# Mutating an antibody Fv against a SnoaL-like protein

The target is a SnoaL-like domain-containing protein from Pseudomonadota.

Target sequence: MGKLYDTYQNLRQASLDRDDEAFLGFLTEDIEYHYHVGTRPLIGKEWVQKFLNKYREVTANPVWRVDNYAEKDNLLFVEGYEEYLDTRTNETIAHPYMGILEFHDGKIAKWRDYFEWDSKKEA

Starting Fv, numbered sequentially along each chain: VH: QVQLQESGPGLVKPSETLSLTCTVSGGSSGSRYWSWVRQPPGKGLEWIGYIDRSGSTDYNPSLKSRLTISVDMSKSQFSLTLSSATAADTAVYYCARMRESLFGIDFVYWGQGTLVTVSS VL: DIVMTQSPLSLPVTPGEPASISCRSSQSLIEDDPQDYLAWYLQKPGQSPQLLIYLGSIRYSGVPDRFSGSGSGTDFTLKISRVEAEDVGVYYCMQILEARLTFGQGTRLEIK

Predicted starting complex, target first:
Amino acid sequence: MGKLYDTYQNLRQASLDRDDEAFLGFLTEDIEYHYHVGTRPLIGKEWVQKFLNKYREVTANPVWRVDNYAEKDNLLFVEGYEEYLDTRTNETIAHPYMGILEFHDGKIAKWRDYFEWDSKKEA
Amino acid sequence: QVQLQESGPGLVKPSETLSLTCTVSGGSSGSRYWSWVRQPPGKGLEWIGYIDRSGSTDYNPSLKSRLTISVDMSKSQFSLTLSSATAADTAVYYCARMRESLFGIDFVYWGQGTLVTVSS
Amino acid sequence: DIVMTQSPLSLPVTPGEPASISCRSSQSLIEDDPQDYLAWYLQKPGQSPQLLIYLGSIRYSGVPDRFSGSGSGTDFTLKISRVEAEDVGVYYCMQILEARLTFGQGTRLEIK
Repeated sequence: MGKLYDTYQNLRQASLDRDDEAFLGFLTEDIEYHYHVGTRPLIGKEWVQKFLNKYREVTANPVWRVDNYAEKDNLLFVEGYEEYLDTRTNETIAHPYMGILEFHDGKIAKWRDYFEWDSKKEA
Repeated sequence: QVQLQESGPGLVKPSETLSLTCTVSGGSSGSRYWSWVRQPPGKGLEWIGYIDRSGSTDYNPSLKSRLTISVDMSKSQFSLTLSSATAADTAVYYCARMRESLFGIDFVYWGQGTLVTVSS
Repeated sequence: DIVMTQSPLSLPVTPGEPASISCRSSQSLIEDDPQDYLAWYLQKPGQSPQLLIYLGSIRYSGVPDRFSGSGSGTDFTLKISRVEAEDVGVYYCMQILEARLTFGQGTRLEIK
């Protein structure tokens, strides 16, 4: 039913399991990943791996909740909530998000994340 | 929004210790680094050093032997002392808070600056 | 230390005309994120530096769209499409790839 959403859920679980190989396996070789729309995107799995390396290094206690989704053609739209502990500052980063994912041949080819920069959960 | 305010004596005698405090108000206290930067009259900006949340410091090598930066999180303050002051230490002193993102530091928030004159 | 070199150091401009300031770093300002960790500041007379552009090209909130940043790696440019009287001051590029901040020498923009 939600075939694109099922793939996204598996990708999300791979991230929560810190399984980078599984995570990258859901992406095309030429993935275009906007981890924050407005900045220059990560092009290709090599840059995505660097992103994952940094995330693993400096975060703990991830929450990646999905609240709603919709599929249209090869596009998946998601919205939800994300949080993690920044281990460098000992503060929790927390924000709602929206994402748009374009799929090619069952893999994510373009991914755009929209969220407010600098959102934090009050202690 | 974050506000930074430098305070301390505007006049310091040669050979004495220059001492400044930066008070942080408003906005998030989540910064990883707090920095001092100075600007001699009519000249460019010179980085002095920083302190992180753990109390670890890194100092400009040219000042390191005379420099101490410290932080008091309970007062939202961080401080600078520079011993054995000379006329070359006359400058506007800025405190600065680094804006952090997941990957790094994007830019610096600046205080208003305070002039310290080292003169007899 | 990462050395930042600005040119020109003095830039007289007629109001309404464009201006362009160059900044070069001694090493790439890209590392684990494909962003350039470079910021541009304007220091107006008697004031502290104010942020214009960060991550090489992102305009800070409230900064007029006549300011734009471009370039990548080691070569960067700040452009002002139409200089206004309020733009007078000293422009600095600053690298923040390393927390040991380093700055260009400054470019003094003046109305002629």

Every structure and outcome here is a computer prediction, with nothing measured in a lab.

## Mutant 1

What is the call on heavy-chain G30R: keep, cut, or indifferent?

Indifferent; predicted binding is flat, so the starting design remains the running best. In CDR-H1, glycine's backbone hydrogen bond to target E91 gives way to an arginine that bonds to Y84 and rests against I93. Its positive charge also approaches target R88, which may offset the gains.

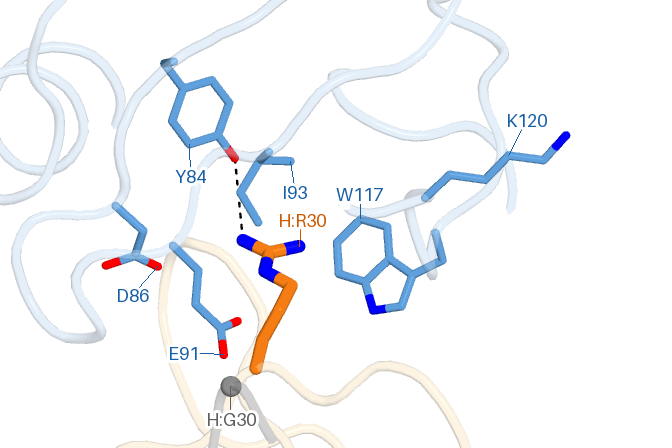
Heavy-chain G30R near target Y84, E91 and I93, with the old residue gray, the new one orange and the target blue. In every panel, a dashed line is a polar contact in that particular model; the discussion ignores those that don't recur across predictions.

## Mutant 2

Is heavy-chain S101H/L102I an upgrade over the running best?

No, it is predicted to be a sideways move and is set aside. In CDR-H3, histidine trades serine's backbone hydrogen bond to target R88 for contact with W117. Isoleucine leaves target F51 for V58 and T59, while keeping Y55, Y84 and its own bond to R88. The exchanges appear to balance.

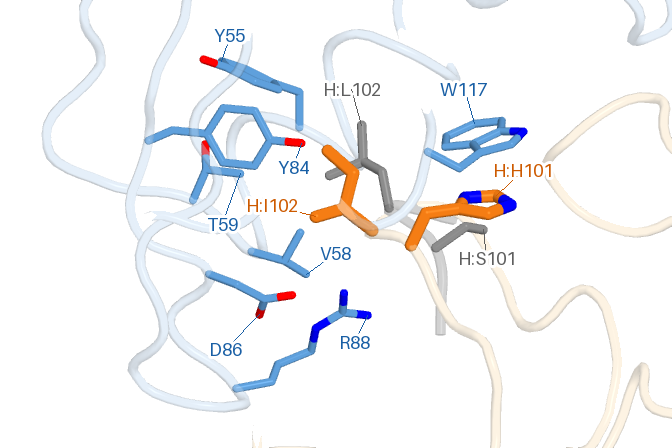
Heavy-chain S101H/L102I with target Y55, V58, T59, Y84, R88 and W117.

## Mutant 3

Is heavy-chain G30R/R99K/S101H a neutral change?

No, it is predicted to be beneficial, and becomes the running best. R30 again reaches target Y84 and I93, now without crowding R88. In CDR-H3, K99 keeps the salt bridge to target D118 but leaves W117, which H101 takes up. Lysine may make room for histidine, though no mutation can be credited alone.

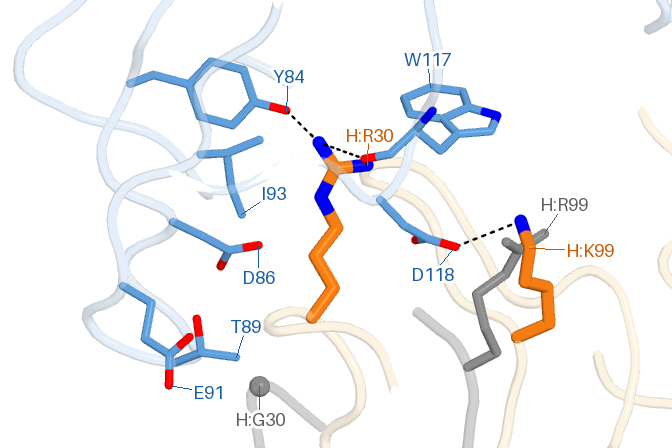
Heavy-chain G30R/R99K near target Y84, I93, W117 and D118.

## Mutant 4

Where does heavy-chain S29D/L102Y with light-chain L55E stand relative to the running best?

Far behind in predicted binding, so it is dropped. Previously, heavy-chain S29 touched target K120, heavy-chain L102 nestled among Y55, V58, T59, Y84 and W117, and light-chain L55 grazed T39. The mutant cannot be placed reliably on the target. Tyrosine may be too bulky there, but the two new acids could also be responsible.

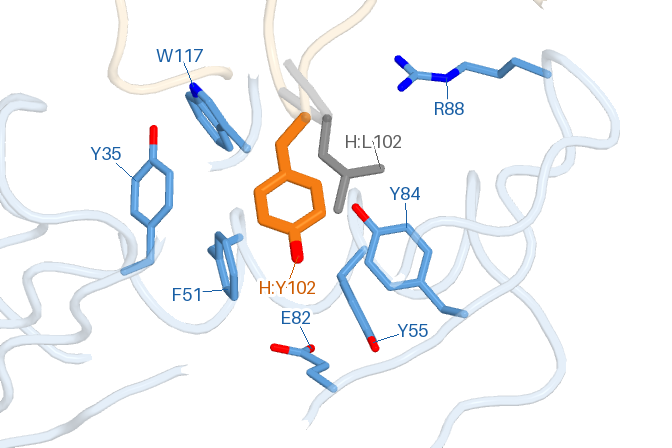
Heavy-chain L102Y with target F51, Y55, Y84 and W117.

## Mutant 5

True or false: heavy-chain R32Y changes binding very little.

False; modelled binding deteriorates, and arginine stays. Both side chains lie against target R88 and T89 from CDR-H1. Tyrosine removes a close pairing of positive charges, which would ordinarily help, so the contacts leave this loss unexplained.

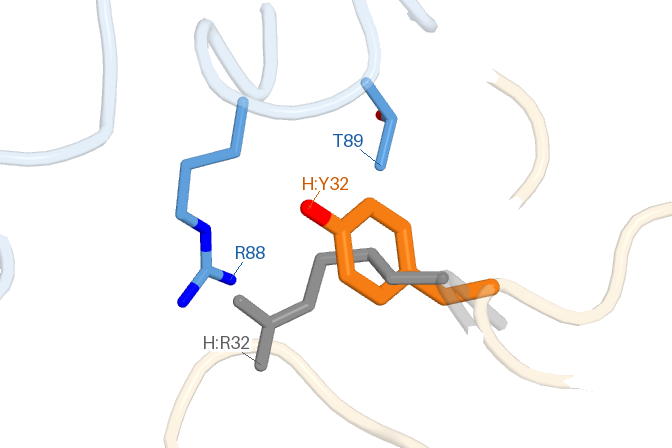
Heavy-chain R32Y beside target R88 and T89.

## Mutant 6

What consequence does light-chain I58T have for binding?

Predicted binding becomes much weaker, and the mutation is discarded. Isoleucine in CDR-L2 leans on target T39, whereas the smaller, polar threonine makes no lasting contact. Light-chain D32 gains a salt bridge to target K54. One lost contact hardly accounts for so large a drop.

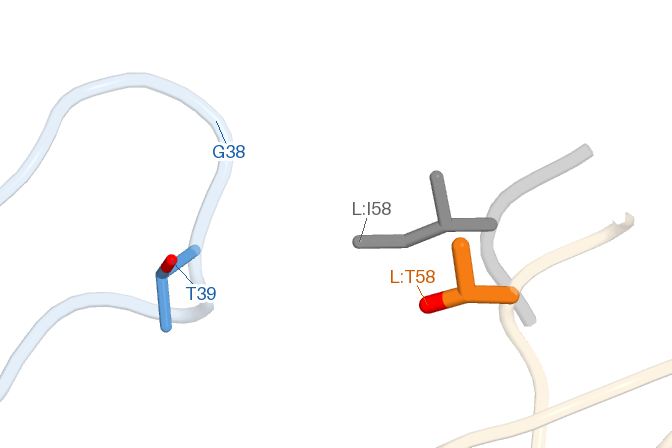
Light-chain I58T near target G38 and T39.

## Mutant 7

Should heavy-chain F103V be kept, cut, or shrugged off?

Cut; computed binding worsens. The CDR-H3 phenylalanine spans target Y35, F51, K54, Y55 and W117, while valine reaches only F51 and K54. Heavy-chain L102 also slips off target T59. This largely aromatic patch seems to need a broad side chain to fill it.

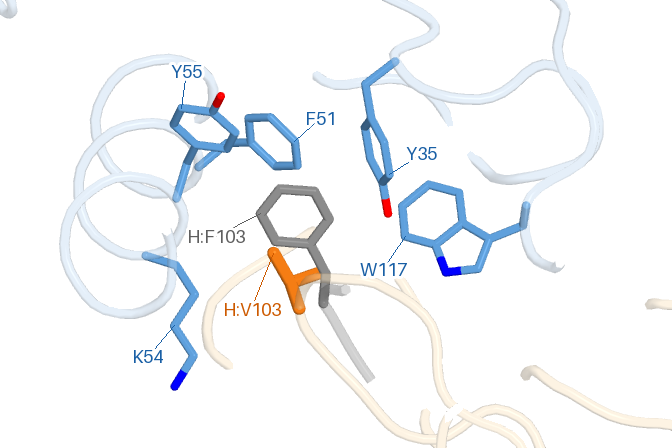
Heavy-chain F103V among target Y35, F51, K54, Y55 and W117.

## Mutant 8

Does light-chain D33Y/D36Q upgrade the running best?

No, it is a large predicted downgrade and is not kept. In CDR-L1, D33 had hydrogen-bonded to target Y35, and D36 had formed a salt bridge with R40. With both acids gone, no dependable complex emerges. Either polar link may matter, as may tyrosine's bulk.

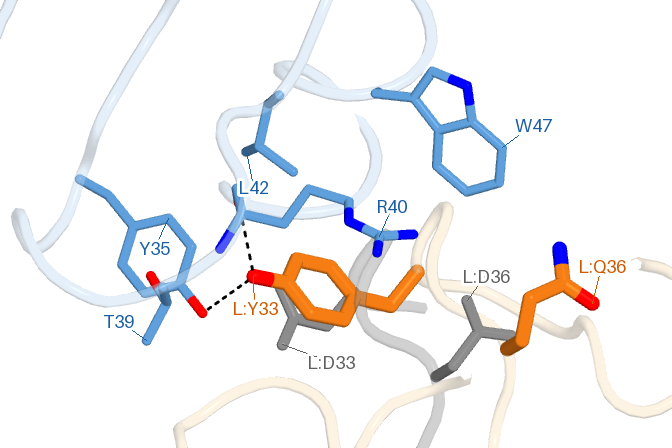
Light-chain D33Y/D36Q near target Y35 and R40.

## Mutant 9

Is light-chain P34G/I58L neutral for binding?

No, the prediction improves, making this the running best. Glycine gives up proline's contacts with target L42 and W47 but keeps the backbone hydrogen bond to R40. Leucine only brushes target G38 and T39. Meanwhile, heavy-chain F103 gains target V58 and a backbone bond to R88, and heavy-chain L102 swaps V58 and T59 for F51. A more flexible CDR-L1 might let the Fv reseat, though the two mutations are not separated.

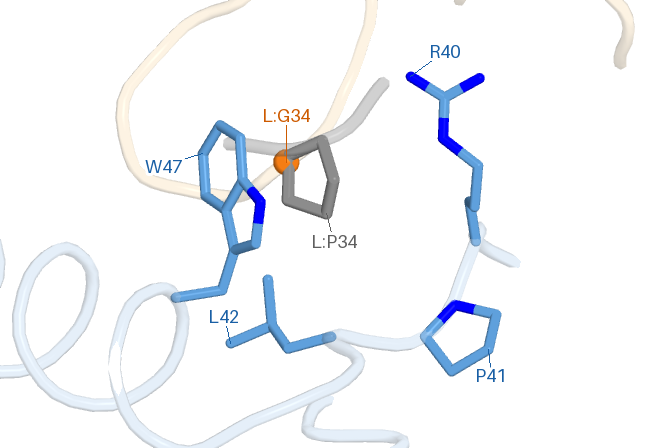
Light-chain P34G beside target R40, L42 and W47.

## Mutant 10

How does heavy-chain H101I with light-chain L58Q compare with the running best?

Level in predicted binding, so neither mutation is carried forward. Isoleucine takes over histidine's contact with target W117, suggesting that a ring is unnecessary. Glutamine skims target G38, replacing an already faint contact. Its tolerance here suggests that polarity alone does not explain the earlier drop with threonine.

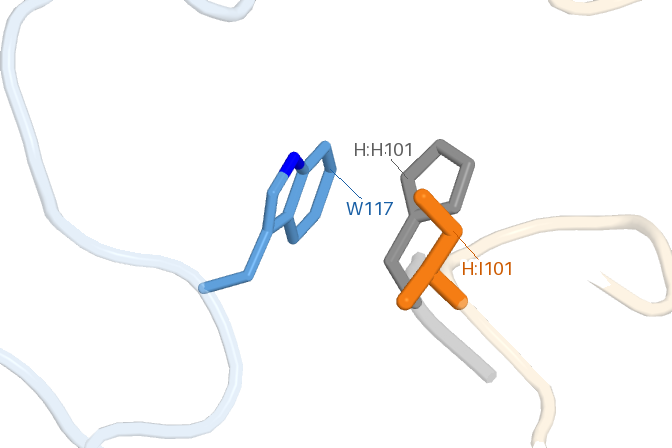
Heavy-chain H101I against target W117.

## Mutant 11

True or false: heavy-chain F103I with light-chain I30P/L58N leaves binding much the same.

False; predicted binding falls steeply, and the running best stands. Heavy-chain F103 had covered target F51, K54, Y55 and V58, light-chain I30 had touched W47, and light-chain L58 had grazed G38 and T39. The mutant's position on the target is uncertain. Losing the ring fits the valine result, but proline could also distort CDR-L1, and asparagine's role is unknown.

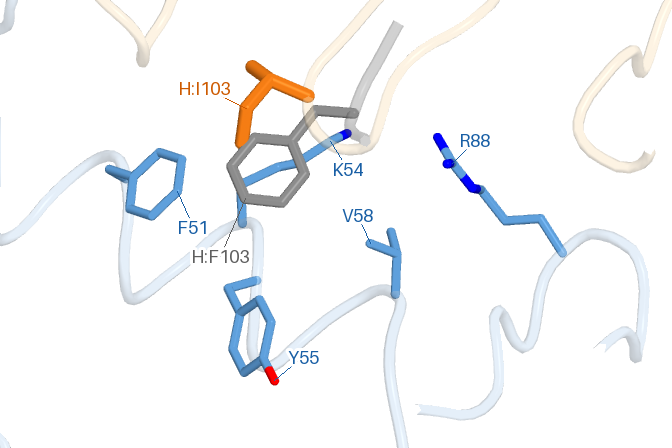
Heavy-chain F103I with target F51, K54, Y55 and V58.

## Mutant 12

What does heavy-chain L102I do to binding?

Modelled binding becomes stronger, and this is the new running best. Isoleucine moves from target F51 and Y55 to V58, T59 and D86, retaining Y84 and the backbone bond to R88. Heavy-chain F103 loses its bond to target R88 but regains Y35 and W117, and light-chain D33 hydrogen-bonds to Y35. Branching nearer the backbone may help neighbours settle. Mutant 2 included this mutation without a gain, so context probably matters.

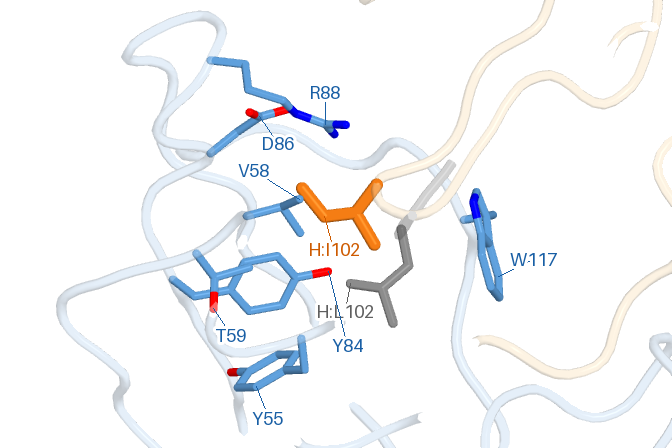
Heavy-chain L102I among target Y55, V58, T59, Y84, D86 and R88.

## Mutant 13

Keep, cut, or indifferent: heavy-chain R30K with light-chain D33F?

Cut; predicted binding is far worse. Arginine had come to form a salt bridge with target D86 and touch I93 and D118, whereas lysine merely brushes T89 and E91. Phenylalanine keeps the backbone bond to target Y35 but loses aspartate's side-chain bond. It reaches target F51, K54 and Y55, possibly competing with heavy-chain F103, which loses K54.

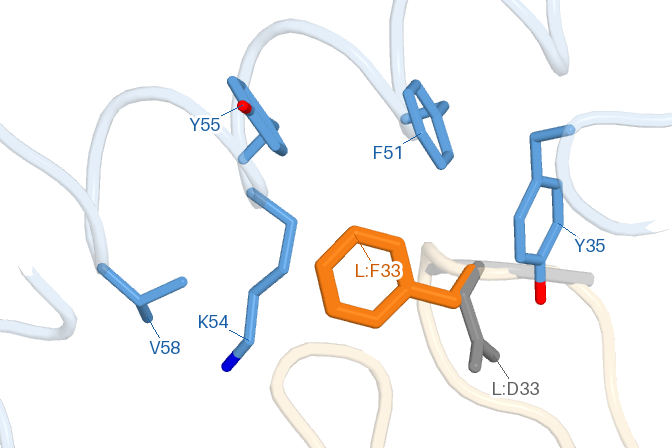
Light-chain D33F near target Y35, F51, K54 and Y55.

## Mutant 14

Is heavy-chain R53S a step up from the running best?

No, the prediction moves sideways, and arginine remains. Serine in CDR-H2 gives up both the contact with target T89 and the salt bridge to E91. That bridge apparently contributes little, perhaps because water competes for the charges.

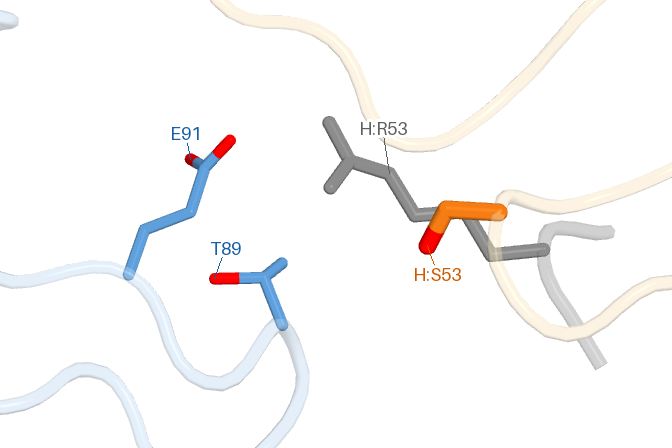
Heavy-chain R53S near target T89 and E91.

## Mutant 15

Is heavy-chain K99R with light-chain G34W a neutral change?

No, it is predicted to be highly detrimental and is dropped. Arginine preserves lysine's salt bridge to target D118. Tryptophan keeps the backbone bond to target R40 and spreads over P41, L42, I43 and W47. However, salt bridges from light-chain E31 to target K54 and heavy-chain R53 to target E91 disappear. The bulky ring may shift the Fv, though arginine could share the blame.

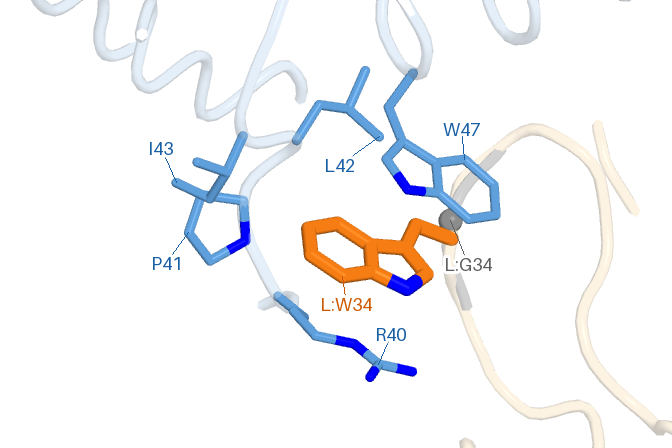
Light-chain G34W along target R40, P41, L42, I43 and W47.

## Mutant 16

Where does heavy-chain R30S/H101R with light-chain D33G stand against the running best?

Far behind in computed binding, so it is discarded. Serine loses arginine's hold on target D86, I93 and D118, and glycine retains only the backbone bond to Y35. R101 keeps target W117 and adds a salt bridge to D118 and a backbone bond to R88, but heavy-chain F103 loses Y55 and W117. The losses seem to outweigh the new links.

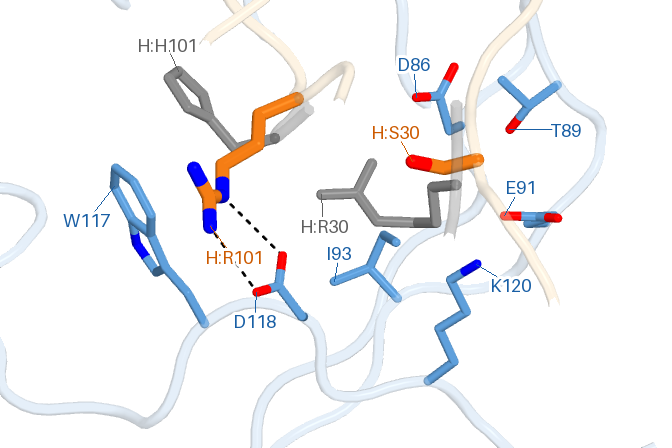
Heavy-chain R30S/H101R with target D86, I93, W117 and D118.

## What the target wants

The best design is mutant 12, which carries heavy-chain G30R/R99K/S101H/L102I and light-chain P34G/I58L. It is predicted to bind far better than the start, with a confidently modelled interface.

Final sequence: VH: QVQLQESGPGLVKPSETLSLTCTVSGGSSRSRYWSWVRQPPGKGLEWIGYIDRSGSTDYNPSLKSRLTISVDMSKSQFSLTLSSATAADTAVYYCARMKEHIFGIDFVYWGQGTLVTVSS VL: DIVMTQSPLSLPVTPGEPASISCRSSQSLIEDDGQDYLAWYLQKPGQSPQLLIYLGSLRYSGVPDRFSGSGSGTDFTLKISRVEAEDVGVYYCMQILEARLTFGQGTRLEIK

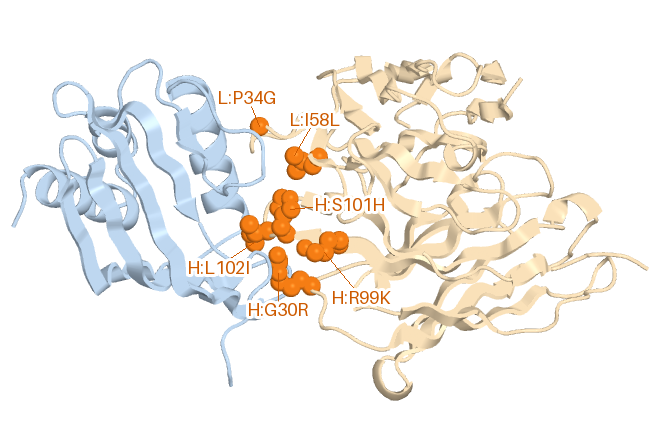
The final complex, with the target pale blue, the binder pale orange and the changed side chains as orange spheres.

In the heavy chain, the predictions favor a broad aromatic at 103 against target Y35, F51, K54, Y55 and W117, and isoleucine at 102 against V58, T59 and Y84. They also favor arginine at 30 and lysine at 99, facing target D86 and D118, although that evidence comes from combined mutations. Position 101 accepts histidine or isoleucine against target W117, and R53 appears dispensable.

In the light chain, they favor aspartates at 33 and 36 for target Y35 and R40, and glycine at 34, whose backbone bonds to R40. Every mutant replacing D33 fares far worse, though each carries other mutations too.

The clearest changes to avoid are heavy-chain F103V and R32Y and light-chain I58T, each predicted to weaken binding alone. Large aromatics at heavy-chain 102 or light-chain 33 and 34 are also suspect, even where they add contacts.